Side-chain substitutions in a nanobody against a Clostridiaceae nucleotidyltransferase family protein

The surface covered by the binder was assembled from helices, strands and loops of the target, a nucleotidyltransferase family protein from Clostridiaceae. Much of it was nonpolar and rich in leucine, isoleucine and valine, but it also included a group of aspartates. The binder was a nanobody (VHH) of 112 residues. All structures here were computed, and every statement about binding is a prediction drawn from a modelled interface, with nothing measured.

Target sequence: MQLINQLKEKRNEIHRIAKLYGVVKLCLFGSVVREEDNENSDVDFLVEFEEGRTLFDLIRLKQDLESLLNKPVDVVTEKSLHPLLREKIEIEAVQI

Starting nanobody sequence: EVQLVESGGGLVQAGGSLRLSCVASGITFKNAPMAWYRQPPGNERDWVATIYKKITVYADSVKGRFTVSRDNAKNTLYLQMNSLEPEDTATYYCWDALSEIWGQGTLVTVSS

Modelled complex:
């Protein structure tokens, strides 16, 4: 089963964890969305946090998603990306 | 606490090269977006380059001459600057996009 489909099957659990840390928008991007992933690929999330959230929330979200998925997880926010980089990522981003 | 310390600046003749380093200490995310900025004397801080994982983007003024890279094992961000011009004279800062922390800066002076 492809990784993207496994992520879709765990959608409810992913959203539960994300909500704990104040995530208001959650997208996938990177090799998983392009279906170019392998056993060593990270799962890349683009997130938007509600006001008042800190780097601590991002760290915990990453850790909990890694525990759920048993794969490396990268978490990045739209505001942490330079506009040129953001443009490249948002073209492929898929809301989950 | 996260700290960023730049080094490698100095005086170089036009056409020369320098390699800047930015060492992160404290907590650093392995794949966090990181950037170089520069502040020419008497001017505002300008974006130079950003790296996220294997993706790099550059300001038009440095494209083809500068290369940003990172060594996650050493928590170090690099800026290789080639074909330097007097207009590249500035204090160069590294920046960690997730923590929003700036380094102290390293001065690059390019003489003609």
């Amino acid at each position: 089963m492809q990784l993207i489909n496994q992520l879709k099957e765990k959608r409810n659990e992913i959203h539960r964890i994300a909500k704990l840390y104040g995530v208001v928008k959650l997208c996938l991007f990177g090799s998983v969305v392009r279906e170019e992933d392998n056993e060593n690929s990270d799962v890349d999330f683009l997130v938007e946090f509600e006001e008042g959230r800190t780097l601590f929330d991002l760290i915990r979200l990453k850790q909990d998603l890694e525990s759920l998925l048993n794969k490396p997880v990268d978490v990045v926010t739209e505001k942490s990306l330079h506009p040129l980089l953001r443009e490249k990522i948002e073209i492929e981003a898929v809301q989950i | 606490e996260v700290q960023l310390v730049e080094s490698g600046g100095g005086l170089v003749q036009a056409g020369g090269s320098l390699r800047l380093s930015c060492v992160a200490s404290g907590i650093t995310f392995k794949n966090a977006p990181m950037a170089w900025y520069r502040q020419p004397p008497g001017n505002e801080r300008d974006w130079v380059a950003t790296i996220y994982k294997k993706i790099t983007v550059y300001a038009d003024s440095v494209k083809g001459r500068f290369t940003v890279s990172r060594d996650n094992a050493k928590n170090t961000l690099y800026l290789q600057m080639n074909s330097l011009e007097p207009e590249d004279t500035a204090t160069y800062y590294c920046w960690d996009a997730l923590s929003e922390i700036w380094g102290q800066g390293t001065l690059v002076t390019v003489s003609s």

Residues are numbered sequentially along each chain, without an antibody numbering scheme. Both chains had an F29, and position 55 mattered to the description of each, so the owner of a residue is stated throughout. Every substitution was made in the nanobody, and each mutant was compared with the baseline, meaning the best design up to that point.

(1) V57L, in CDR2, made predicted binding much weaker. The valine had packed against target L84, L85 and K88, whereas the leucine mutant could not be placed on the target with confidence. Leucine is also hydrophobic, but it is longer and branches farther from the backbone, so this helical patch probably required a more compact shape.

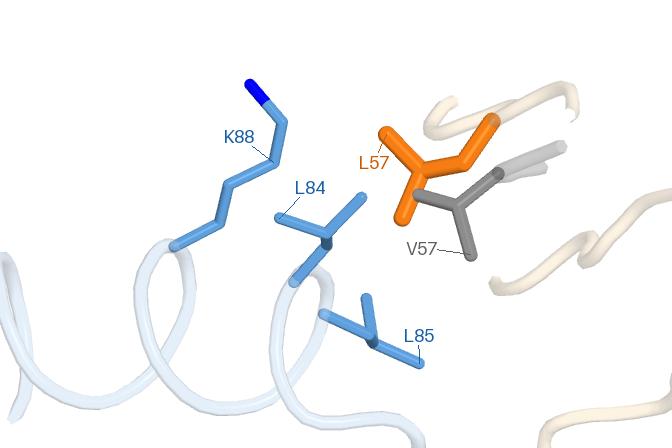
V57L beside target L84, L85 and K88, with the old side chain in gray, the new one in orange and target residues in blue. The close-ups each come from a single predicted structure, whose polar contacts are dashed; only those that persist from model to model count as bonds in the text.

(2) With A97Y, in CDR3, the mutant came out far behind in the prediction. The alanine methyl group had rested on target S80, and with tyrosine no reliable complex emerged. A plausible reading is that the loop lay too close to the target here to admit an aromatic ring.

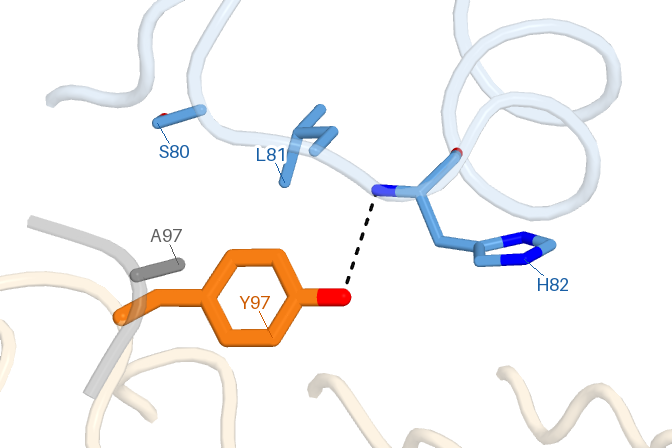
A97Y with target S80, L81 and H82.

(3) The CDR3 substitution L98S greatly reduced predicted binding. The leucine had only grazed target L55, L58, V75, T77 and S80, yet the serine mutant had no dependable binding mode. Even loose cover of this largely nonpolar patch may have been valuable, and a short, polar side chain could not supply it.

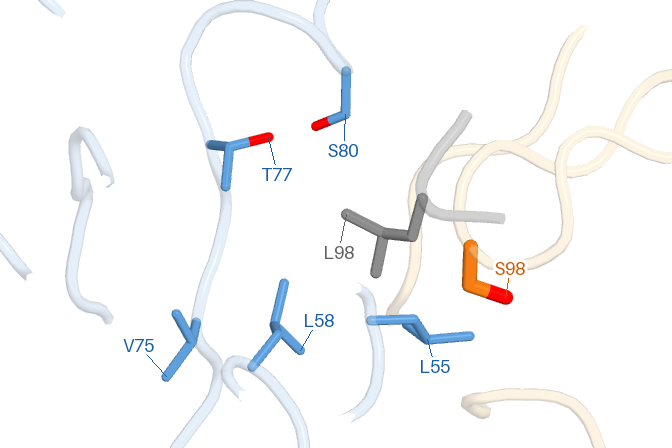
L98S with target L55, L58, V75, T77 and S80.

(4) The modelled interaction became much weaker with K53Y in CDR2. The lysine had formed salt bridges with target D42, D44 and D74, and the placement of the tyrosine mutant was uncertain. Tyrosine can donate a hydrogen bond, but it offers no positive charge to offset clustered carboxylates, which probably accounted for the loss.

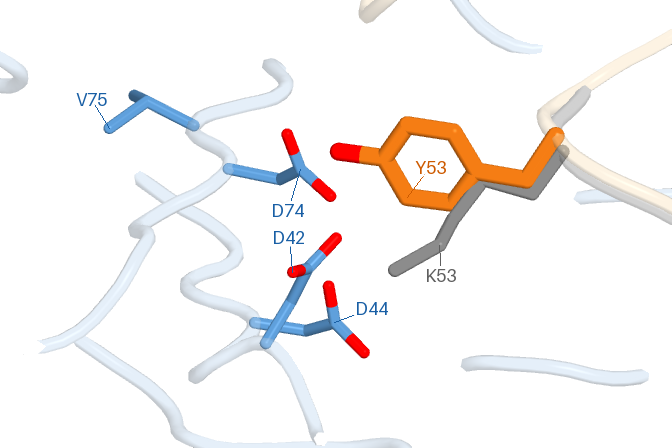
K53Y laid onto the earlier design's pose, with target D42, D44, D74 and V75.

(5) F29S, in CDR1, gave weaker predicted binding. The nanobody's phenylalanine had lain against target L55 and I59, while the serine mutant yielded no trustworthy arrangement of the two chains. Serine was presumably too small and polar to take over the burial of these helical side chains.

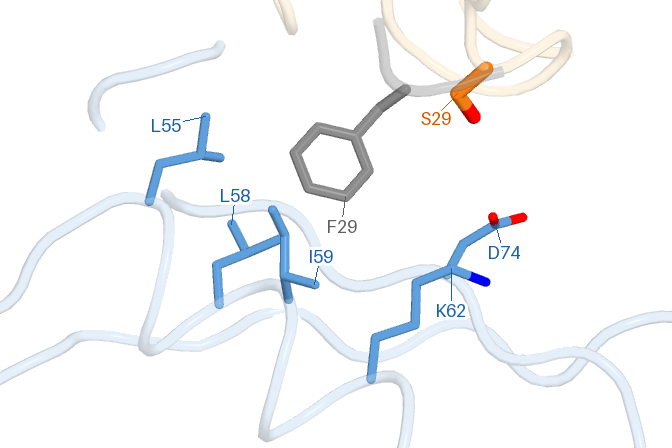
F29S with target L55, L58, I59, K62 and D74.

(6) Predicted binding was much weaker for A97I. The alanine's contact with target S80 gave way to a complex that could not be modelled with confidence. Because isoleucine is nonpolar, like alanine, the result pointed to added bulk as the difficulty.

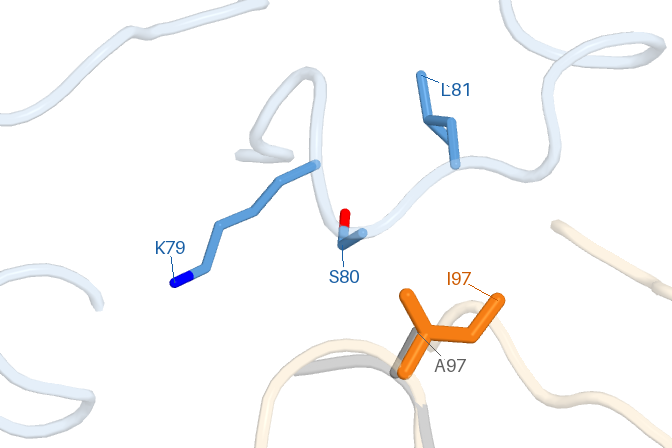
A97I laid onto the earlier design's pose, with target K79, S80 and L81.

(7) I55L, in CDR2, improved predicted binding. The isoleucine had packed on target L85; the leucine kept that contact and also reached target I89. The two side chains are isomers, so the gain probably came from shape, with the relocated branch fitting more of the hydrophobic helix face. This mutant became the baseline.

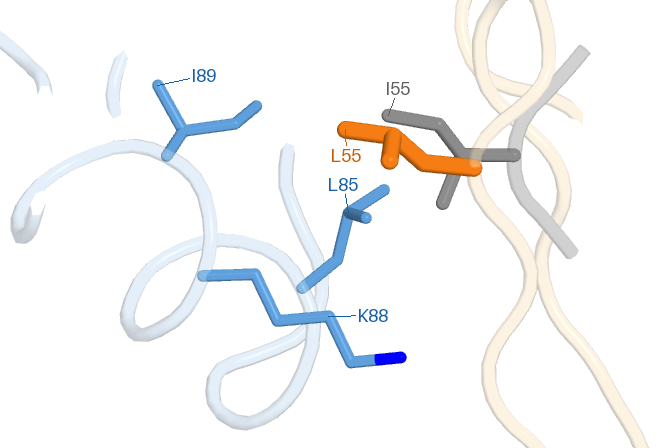
I55L with target L85, K88 and I89.

(8) F29S, now made in the I55L background, again came out behind in the prediction. This time the contacts could be followed: the serine made no steady contact where phenylalanine had met target L55 and I59. Elsewhere, nanobody P33 lost its packing on target V76, T50 on target H82, and Y52 on target L85, although Y52 gained a hydrogen bond to target D44. The ring therefore seemed to help seat the rest of the binder.

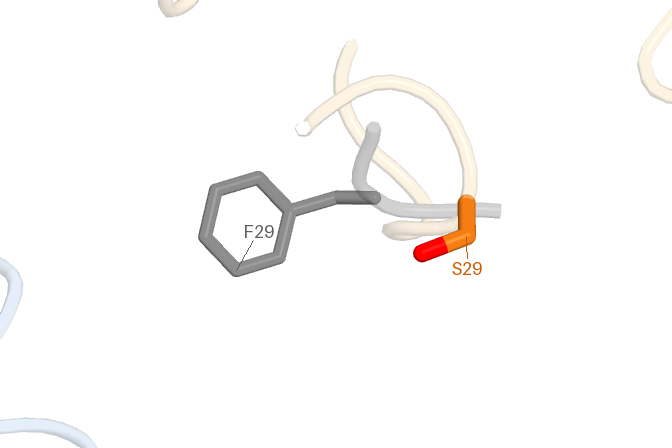
F29S with the old binder laid onto the new pose, and no target residue near enough to be drawn.

(9) For L98W, predicted binding was reduced. Tryptophan packed on target L55 and L58, where leucine had only brushed these residues along with target V75 and S80. However, nanobody Y52 no longer packed on target L85. The large indole may have won its local contacts at the cost of the fit elsewhere.

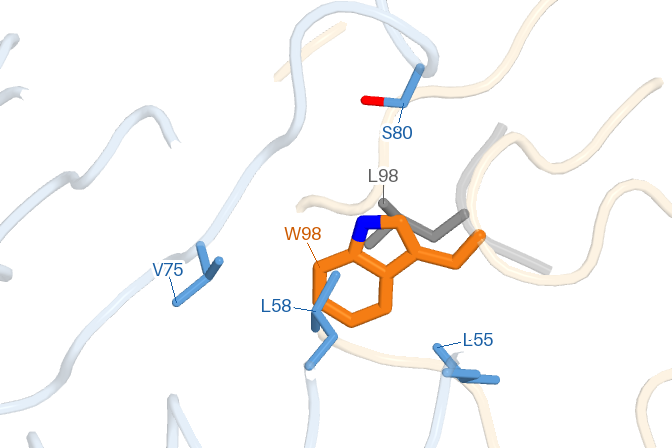
L98W with target L55, L58, V75 and S80.

(10) P33L, in CDR1, left the modelled interaction much weaker. Proline had packed on target V76 and L81, whereas leucine met target S80 and L81. Nanobody F29 lost its contact with target L55, T50 with target H82, and Y52 with target L85, and a new hydrogen bond from Y52 to target D44 did not compensate. A longer side chain, together with the loss of proline's backbone constraint, probably shifted the binder on the surface.

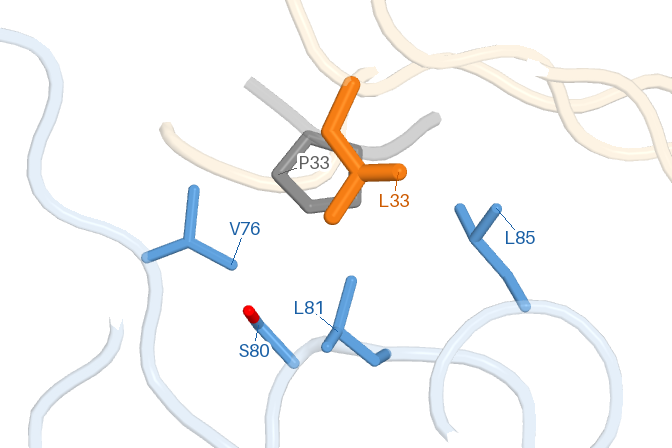
P33L with target V76, S80, L81 and L85.

(11) The charge reversal K53E fell far behind the baseline in the prediction. Lysine had formed salt bridges with target D42, D44 and D74 and had also packed against the last two; no credible pose was found with glutamate. Repulsion between like charges was a likely contributor, although the tyrosine mutant suggested that simply losing the lysine was costly enough.

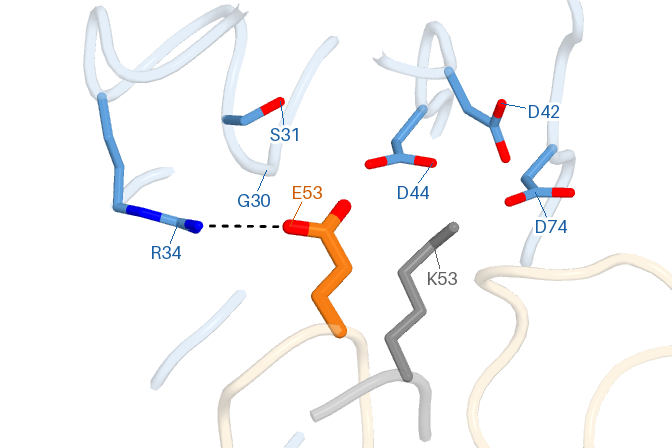
K53E with target residues including R34, D42, D44 and D74.

(12) A97N sharply reduced predicted binding. Alanine had sat against target S80, but the position of the asparagine mutant remained unresolved. An amide could in principle hydrogen-bond to serine, yet there was apparently too little room for it.

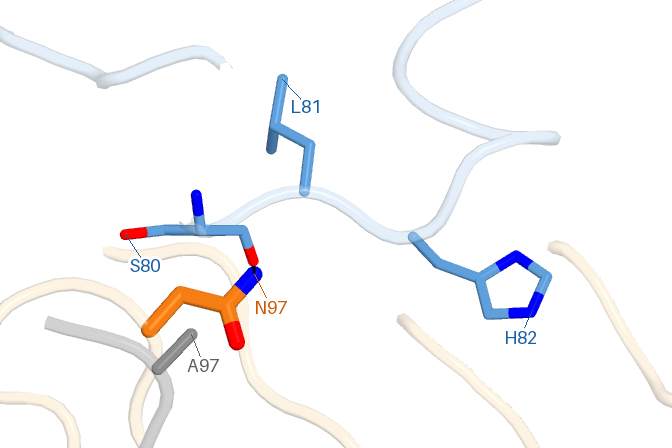
A97N with target S80, L81 and H82.

(13) Predicted binding was also much weaker with A97Q. The methyl contact with target S80 was again exchanged for an uncertain complex, despite the greater flexibility of glutamine. Aromatic, aliphatic and polar replacements had now fared alike, and their common feature was that all were larger than alanine.

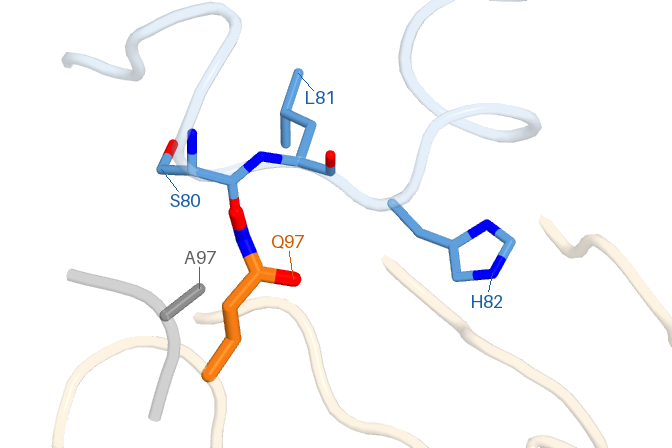
A97Q with target S80, L81 and H82.

(14) With L98D, the modelled interaction weakened greatly. Leucine's light contacts with target L55, L58, V75 and S80 had no reliable counterpart, since the mutant could not be confidently positioned. Burying a carboxylate among nonpolar groups is costly, and aspartate, like serine, probably left this patch poorly covered.

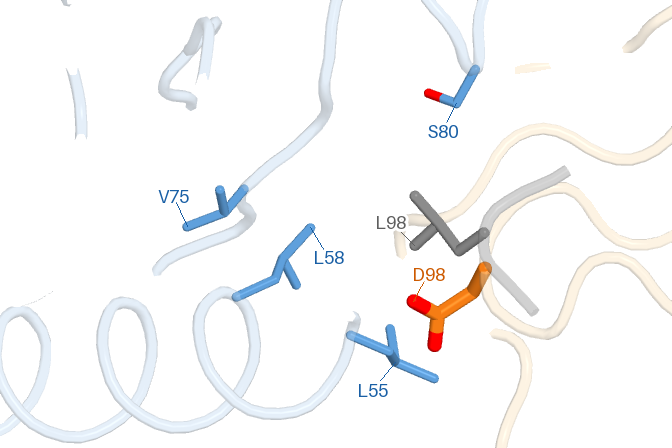
L98D laid onto the earlier design's pose, with target L55, L58, V75 and S80.

(15) L98F made predicted binding stronger. Where leucine had made only glancing contacts, phenylalanine packed on target L55, L58, V76 and S80. Its ring appeared large enough to fill the space between helix and strand residues, without the excess bulk of tryptophan. The substitution was retained, and the baseline now carried I55L and L98F.

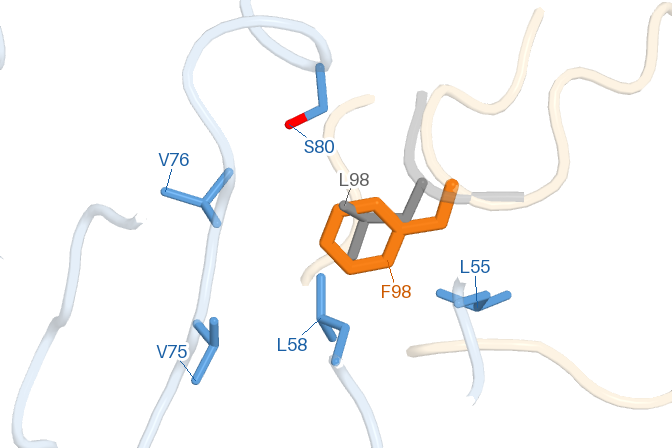
L98F with target L55, L58, V75, V76 and S80.

(16) I27W, in CDR1, left predicted binding essentially unchanged. The isoleucine had made no persistent contact with the target, and the tryptophan reached target I59. That added contact, perhaps too peripheral to matter, brought no clear benefit, and isoleucine was kept.

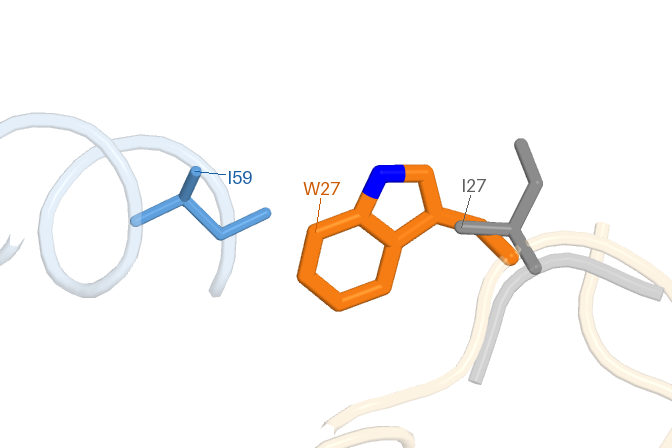
I27W with target I59.

(17) V57M came out far behind in the prediction. Valine had packed on target L84, L85 and K88, while the methionine mutant lacked a well-defined pose. A flexible, unbranched side chain thus did no better than leucine, supporting the inference that the site suited a short, β-branched residue.

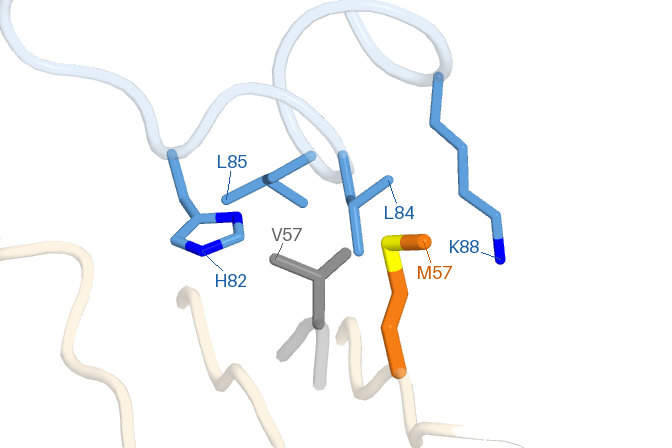
V57M with target H82, L84, L85 and K88.

(18) Y52V, in CDR2, produced much weaker predicted binding. In this baseline the tyrosine lay against target F29, V76, L81 and I89, and with valine the complex could no longer be modelled reliably. Valine was probably too short to span these residues, which came from loop, strand and helix.

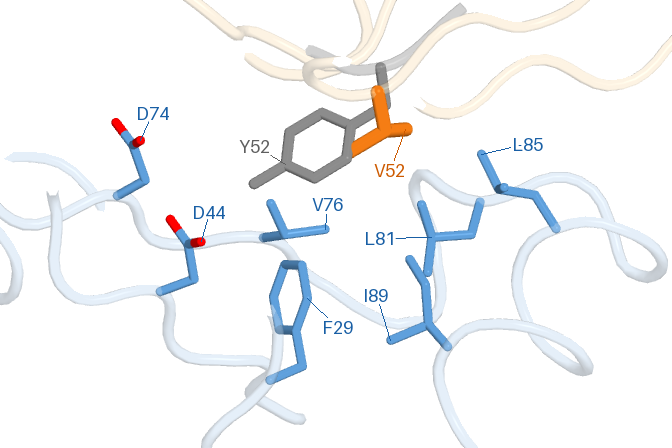
Y52V with target residues including F29, V76, L81, L85 and I89.

(19) The modelled interaction grew stronger with S99A in CDR3. Neither serine nor alanine made a steady contact with the target, but a backbone hydrogen bond appeared between nanobody T56, in CDR2, and target K88. The contacts did not reveal how the two were linked, and an indirect effect on loop conformation was only a possibility. The substitution was carried forward.

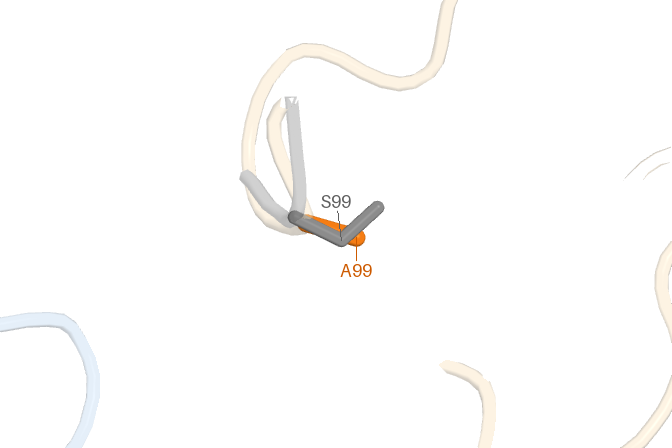
S99A, with no target residue close enough to be drawn.

The best design overall combined I55L, L98F and S99A. Its predicted binding was much stronger than that of the starting nanobody, and its interface was modelled with confidence.

Final nanobody sequence: EVQLVESGGGLVQAGGSLRLSCVASGITFKNAPMAWYRQPPGNERDWVATIYKKLTVYADSVKGRFTVSRDNAKNTLYLQMNSLEPEDTATYYCWDAFAEIWGQGTLVTVSS

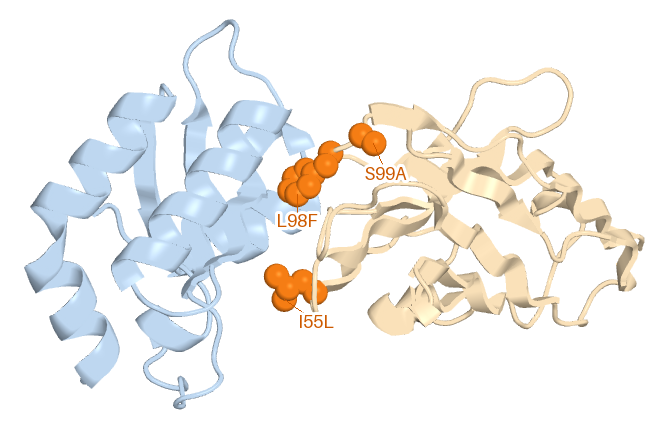
The whole final complex, with the target in pale blue, the binder in pale orange and the side chains that differ from the start as orange spheres.

Taken together, the predictions favored a binder that covered the target's nonpolar patches with closely fitted side chains and met its acidic cluster with a positive charge. Nanobody K53 supplied that charge to target D42, D44 and D74. Aromatic rings were favored at nanobody position 29, against target L55 and I59; at 52, across target F29, V76, L81 and I89; and at 98, where phenylalanine suited target L55, L58, V76 and S80. Along the target helix bearing L84, L85, K88 and I89, the preferred nanobody residues were leucine at 55 and valine at 57. Near target S80 and L81, compact residues were preferred, namely proline at nanobody position 33 and alanine at 97. Alanine was also favored at 99, without touching the target steadily. Nanobody N31 hydrogen-bonded to target D74, W47 packed on target H82 and L84, T50 on target H82, and T56 made its backbone hydrogen bond to target K88, but none of these positions was varied.

The predictions argued against enlarging nanobody positions 33, 57 or 97, shrinking the rings at 29 or 52, removing or reversing the charge at 53, and placing either a small polar residue or tryptophan at 98. A new contact was not sufficient in itself: the favored side chains appeared to be those that matched the available space and left the rest of the interface well seated.